# Mutating an antibody Fv against Immunity protein 51

The target is Immunity protein 51 from Actinomycetes: MDGVEVAEIAPGEYSLSLAAGTTDVDDVISELGHEPNGYFWEGIVELLVRSEAPTLEGRFSSDPEAGAFYATSTDRNALDDLAVLLHAVAADGHRLRRLVKFAEANGFEFDD

The starting Fv, numbered sequentially along each chain, is: VH: QVQLVQSGAEVKKPGSSVKVSCKASGYTISDYVTHWVRQAPGQGLEWIGYIFPGLDHIEYNQKFKDKATITADESTNTAYMELSSLRSEDTAVYYCARINNSPGYWGQGTLVTVSS VL: DIQMTQSPSTLSASVGDRVTITCSASSSVSSVHWYQQKPGKAPKLLIYTTSNLYSGVPARFSGSGSGTEFTLTISSLQPDDFATYYCHQQDLWHNTFGQGTKVEVK

Co-folded model of the target and the binder:
Amino acid sequence: MDGVEVAEIAPGEYSLSLAAGTTDVDDVISELGHEPNGYFWEGIVELLVRSEAPTLEGRFSSDPEAGAFYATSTDRNALDDLAVLLHAVAADGHRLRRLVKFAEANGFEFDD
Amino acid sequence: QVQLVQSGAEVKKPGSSVKVSCKASGYTISDYVTHWVRQAPGQGLEWIGYIFPGLDHIEYNQKFKDKATITADESTNTAYMELSSLRSEDTAVYYCARINNSPGYWGQGTLVTVSS
Amino acid sequence: DIQMTQSPSTLSASVGDRVTITCSASSSVSSVHWYQQKPGKAPKLLIYTTSNLYSGVPARFSGSGSGTEFTLTISSLQPDDFATYYCHQQDLWHNTFGQGTKVEVK
């Protein structure tokens, strides 16, 4: 699996994690001139929420780091839905490339 | 050479619809945002919306979300905008434009005239 | 939506004048583009991403600004510069043009 996990971290509080630098798409990220870090993946999450899953807006908080992307929520279903989207992107370099091209076309700046 | 060529001028009656085409050459539309912008006689530029065909992603100015339908055909490298329920105030020149990092490419414009 | 307000709406000037046009955003934007338009023609890009001169545009054009305030400057107006100018913001999901500034012969 591509390292996207959802876990209960306290009673009624959940975290999604993605270990950056360990995905099947890391080489594509680097080819596109980006760093495969948690800040890059925060950008991907923002693009996915806007383009594919607007119903996730406001249902989790992002907490990126150099080695991982994290999102937290009391709403496990929101994080499970986000995990499905991230799994798909992390396993598909063509999809990742399209998201980055979309970002560039809109002047989106990754914090990576 | 990048070029955007639009379909010709249209004269339409109120209540009808029109579909304007924007054929791109010199690049693949799937990788770029194609915008639609209108300009009524004597007025400024007004953004209608855009399409990014690579993700089948479309954004609309809320003013136009019930007026305009933006599409693209990747096989013909052509973007389209359809205007419905035309009214006299929809009389304008309609432009398509490629915007990516350096947004310098505009179509020649299509005059749509709505009169009874 | 972010609203873009240009000032002035009309500007009378002579060849050789320094011309300044401002564009104010209703909330912070990352950058603006500037376009020149002459009657019957499509807009032409002058400045992209606030301060970058587009290819083939004379060096007398410059752009600056950040946040909510942006400026287009023509350092010494030439006969070819009498036109209407638009600012344009492109934040991620939304696009807005200013209402335009007409630069006309004094």

All structures and effects on binding described here are computed predictions, not measurements.

## Heavy-chain F52W + light-chain D91T

With the starting design as reference, predicted affinity after heavy-chain F52W + light-chain D91T drops sharply. Heavy-chain F52, in CDR-H2, lies against target K101, F102 and A105, while light-chain D91, in CDR-L3, has no lasting contact. The variant cannot be placed reliably on the target. An indole may be too large for the phenylalanine's space, but this trial cannot separate the two mutations, and both are dropped.

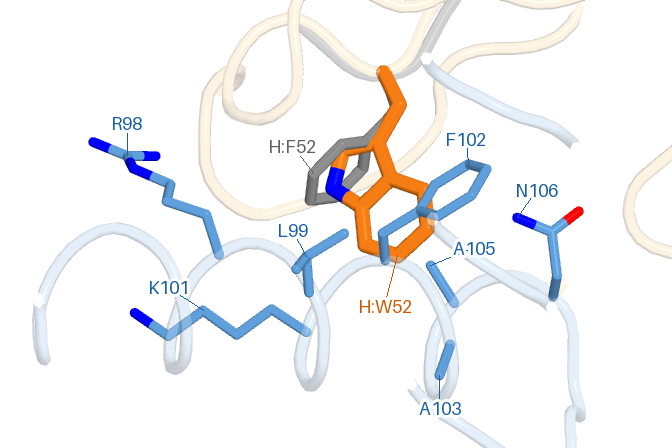
Heavy-chain F52W, overlaid on the earlier pose near target K101, F102 and A105, with the old side chain gray, the new one orange and target residues blue. Here and below, any dashes link polar atoms that lie close in one sampled model; the text follows the consensus of the predictions, so the two can differ.

## Light-chain L92S

For light-chain L92S, the predicted verdict is an equivalent binder. The leucine in CDR-L3 only grazes target N106 and F108, and serine keeps a faint contact with N106. Losing the hydrophobic bulk costs so little that it is probably not doing much here. The starting design remains the running best.

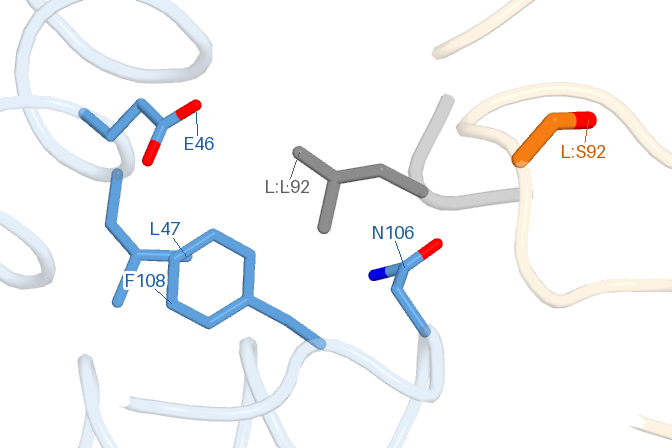
Light-chain L92S near target N106 and F108.

## Light-chain Q90N + L92Q

With light-chain Q90N + L92Q, predicted binding improves. Light-chain N90, a methylene shorter than glutamine, keeps the hydrogen bond to the target's A105 backbone but no longer rests against N106. Light-chain Q92 only brushes that same asparagine.

Contacts also shift farther away. Heavy-chain Y32, F52 and L55 pick up packing with target K101, R98 and S51, respectively. Heavy-chain D31 loses its packing and salt bridge with K101, and light-chain W93 leaves target L47. The gain may come from a resettling of the whole interface, and neither mutation can take the credit alone. Both are carried forward.

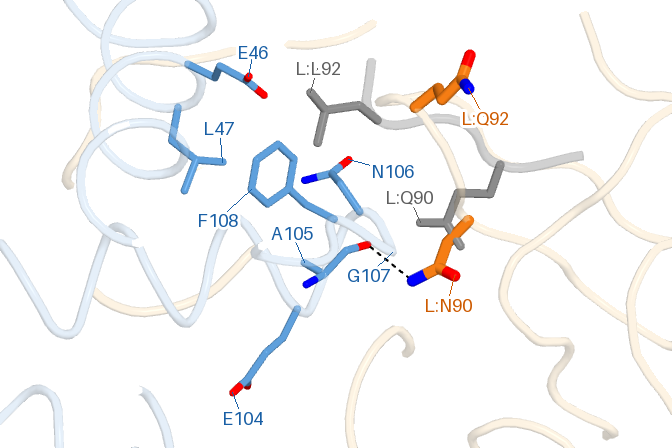
Light-chain Q90N + L92Q near target A105, N106 and F108.

## Heavy-chain F52I

Assessed by prediction, heavy-chain F52I falls far short of the running best. The phenylalanine now sits against target R98, K101 and F102, and with isoleucine the complex has no dependable arrangement. Hydrophobicity alone seems insufficient: a branched side chain probably cannot replace a flat ring against F102 and the aliphatic stems of two basic residues. We keep F52.

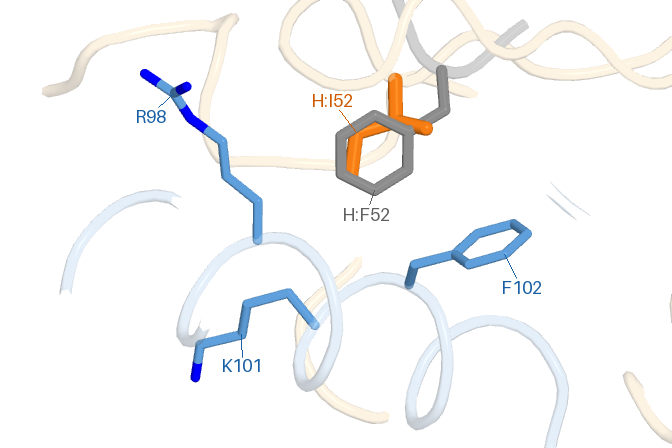
Heavy-chain F52I beside target R98, K101 and F102.

## Heavy-chain F52Y

Heavy-chain F52Y undermines the modelled interaction. Tyrosine preserves the packing with target R98 and F102 and adds a hydrogen bond to the R98 backbone. However, both this position and heavy-chain Y32 lose their packing with target K101. Accommodating the hydroxyl may shift the ring enough to cost more than the new bond returns, so phenylalanine stays.

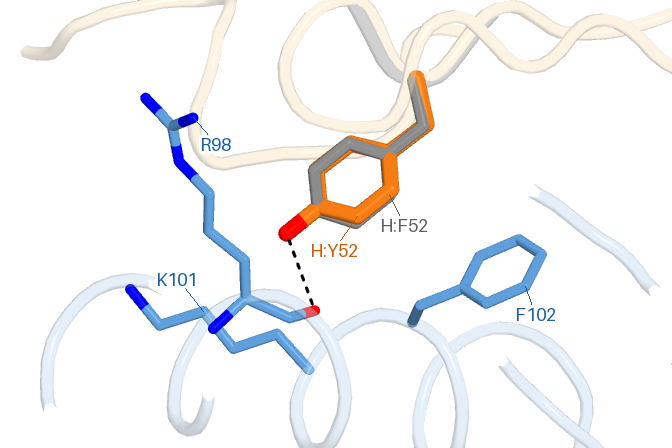
Heavy-chain F52Y beside target R98, K101 and F102.

## Heavy-chain H57Y

The binder bearing heavy-chain H57Y is predicted to engage the target more tightly than the running best does. In CDR-H2, the histidine lies against target R50, S51 and F102 and hydrogen-bonds to the R50 backbone. Tyrosine keeps those packing partners, and its hydrogen bond goes to the R50 side chain instead. The larger ring plausibly covers this patch better while offering arginine a suitable polar partner. H57Y joins the running best.

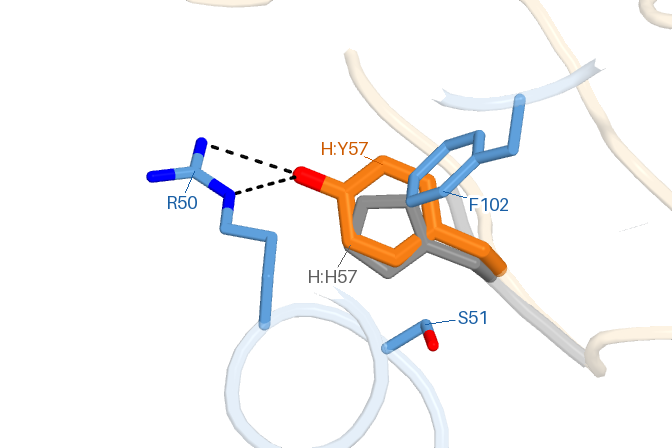
Heavy-chain H57Y with target R50, S51 and F102.

## Heavy-chain N100L

Predicted affinity decreases following heavy-chain N100L. The CDR-H3 asparagine both nestles against target A105 and hydrogen-bonds to its backbone. Leucine is similar in size but cannot make that bond, and it hardly reaches the alanine. The amide probably helps hold the loop against the end of this target helix, and N100 is retained.

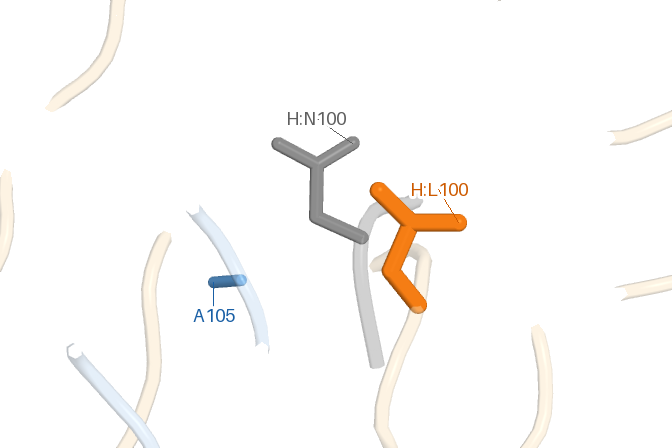
Heavy-chain N100L beside target A105.

## Heavy-chain S30G + F52W

The computed verdict on heavy-chain S30G + F52W is a severely impaired binder. Heavy-chain S30, in CDR-H1, only skims target R98, whereas F52 is well seated against R98, K101 and F102. Once again, no convincing complex emerges. Tryptophan has now fared badly with different accompanying mutations, which makes its bulk the likely cause, although it has not been tried alone. Neither mutation is kept.

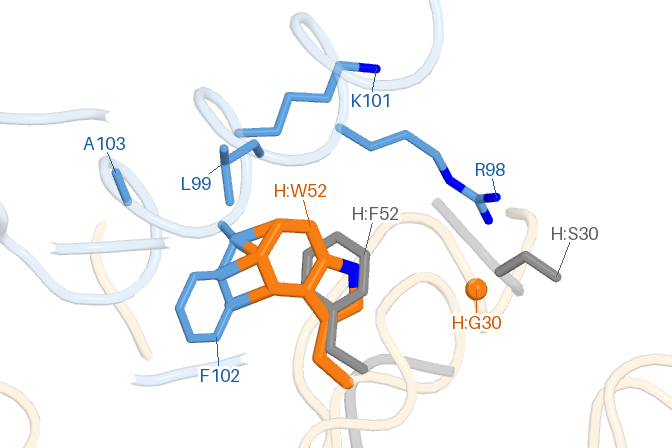
Heavy-chain S30G + F52W near target R98, K101 and F102.

## Heavy-chain Y32D

With heavy-chain Y32D, modelled binding strengthens. The CDR-H1 tyrosine simply leans on target K101, while aspartate forms a salt bridge with it. In CDR-H2, the backbone of heavy-chain G54 gains a hydrogen bond to target R98, and heavy-chain L55 gains packing with that arginine.

Target K101 also comes close to the binder's own heavy-chain R98, a potentially repulsive pairing. A carboxylate in this positive neighborhood probably offsets some of that repulsion. Y32D is carried forward.

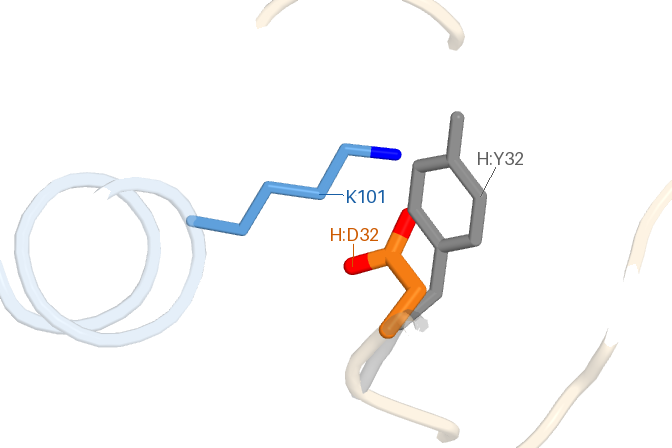
Heavy-chain Y32D beside target K101.

## Heavy-chain G54D

Heavy-chain G54D underperforms the running best by a wide margin in the prediction. In place of glycine's backbone hydrogen bond to target R98, aspartate makes both packing contact and a salt bridge with it, which looks attractive in isolation.

The surroundings rearrange, though. Heavy-chain D31 gains contacts with target R98 and K101 but loses its hydrogen bond to H94. Heavy-chain F52 comes away from K101, and heavy-chain L55 from R98. These exchanges do not clearly explain so large a loss; loop strain or the cost of desolvating a carboxylate may contribute. Glycine stays.

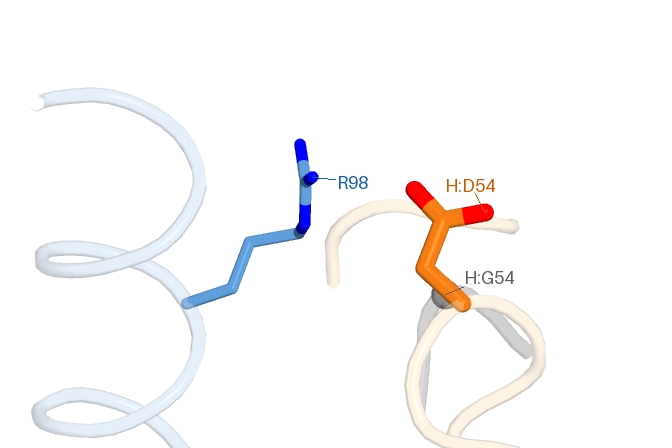
Heavy-chain G54D beside target R98.

## Heavy-chain N101D

Heavy-chain N101D leaves the predicted interaction essentially undisturbed. This CDR-H3 asparagine makes only glancing contact with target E104, and aspartate puts a like charge near it. Any repulsion appears small, perhaps because water screens charges at the rim of the interface. The running best is unchanged.

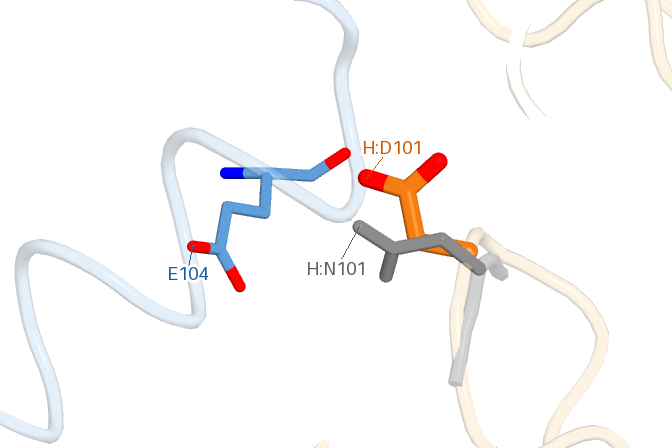
Heavy-chain N101D near target E104.

## Heavy-chain D56W

The binder bearing heavy-chain D56W is expected to hold the target about as tightly as the running best does. Aspartate and tryptophan alike only graze target S51. Although both its neighbors in CDR-H2 are engaged, this side chain probably points toward solvent, where a large ring adds nothing. The mutation is not adopted.

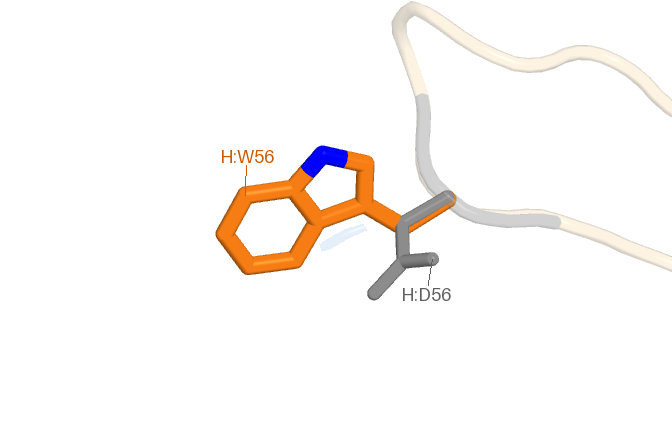
Heavy-chain D56W, with no target residue close enough to be drawn.

## Heavy-chain L55M + N101D

Relative to the running best, computed affinity falls after heavy-chain L55M + N101D. Heavy-chain L55 fits among target E52, R98, L99 and F102. Methionine keeps these partners except E52, and heavy-chain Y50 also loses its packing with F102. Heavy-chain D101 makes no persistent contact here.

Since N101D alone is neutral in the same background, L55M is the likely cause. A branched leucine may fill this site better than a slender, flexible methionine. Both mutations are dropped.

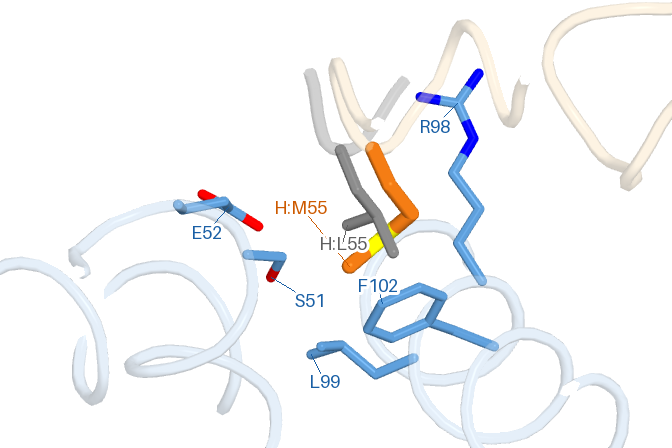
Heavy-chain L55M among target E52, R98, L99 and F102.

## Heavy-chain V33H

For heavy-chain V33H, the prediction is an improved binder. The CDR-H1 valine touches target A105, whereas histidine reaches F102 and hydrogen-bonds to N106. An imidazole suits this spot because it can offer a ring to one residue and a polar nitrogen to the other.

Heavy-chain D31 also gains a backbone hydrogen bond to target K101. Against that, heavy-chain Y50 loses its packing with F102, heavy-chain G54 its bond to target R98, and light-chain N90 a bond to the target's E104 backbone. The gains apparently outweigh these losses, and V33H is carried forward.

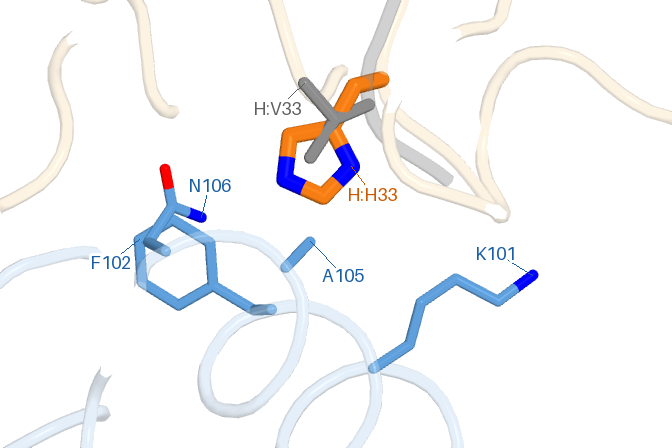
Heavy-chain V33H near target F102, A105 and N106.

## Heavy-chain G54A

With heavy-chain G54A, predicted binding holds steady. Glycine now sits just at the edge of contact with target E52 and R98. Alanine settles against R98 while heavy-chain L55 loses its packing there, seemingly an even trade. A methyl group is tolerated, so the trouble with aspartate more likely reflects its size or charge than a strict need for glycine. The running best keeps G54.

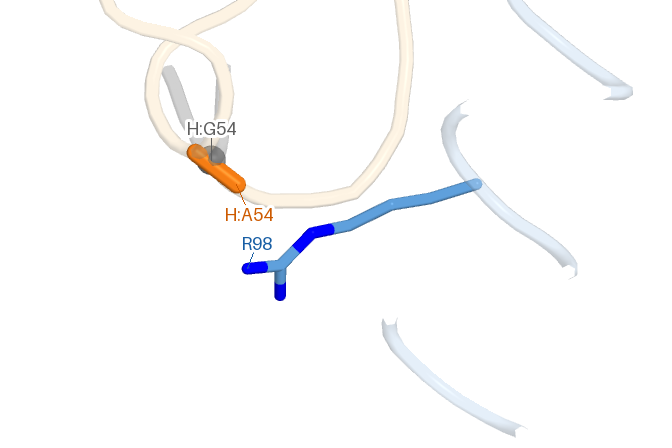
Heavy-chain G54A beside target R98.

## The final design

The overall best carries heavy-chain Y32D + V33H + H57Y and light-chain Q90N + L92Q. It is predicted to bind far better than the starting design, with a confidently modelled interface.

Its sequence is: VH: QVQLVQSGAEVKKPGSSVKVSCKASGYTISDDHTHWVRQAPGQGLEWIGYIFPGLDYIEYNQKFKDKATITADESTNTAYMELSSLRSEDTAVYYCARINNSPGYWGQGTLVTVSS VL: DIQMTQSPSTLSASVGDRVTITCSASSSVSSVHWYQQKPGKAPKLLIYTTSNLYSGVPARFSGSGSGTEFTLTISSLQPDDFATYYCHQNDQWHNTFGQGTKVEVK

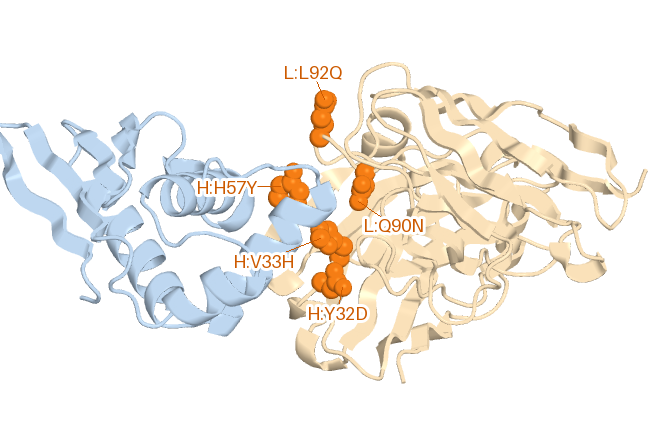
The final complex, with the target pale blue, the binder pale orange and side chains that differ from the start as orange spheres.

## What this target wants from a binder

The predictions favor close packing around target F102, supplied by heavy-chain H33, F52, L55 and Y57 and light-chain W93. Heavy-chain 52 is especially particular, preferring phenylalanine to every alternative tried. Leucine suits heavy-chain 55, while 33 and 57 benefit from rings that also hydrogen-bond, to target N106 and R50, respectively.

Around that core, the models favor well-placed acids: heavy-chain D31, D32 and E59 pair with target R98, K101 and R50. The end of the helix calls for polar partners. Heavy-chain N100 and light-chain N90 bond to the target's A105 backbone, while heavy-chain Y50 and the backbones of light-chain Q92 and W93 engage N106.

The predictions argue against reshaping heavy-chain F52, swapping the amide of heavy-chain N100 for a hydrophobe, or putting aspartate at heavy-chain 54, even though it forms a salt bridge. Changes at the loosely engaged heavy-chain positions 56 and 101 make little predicted difference.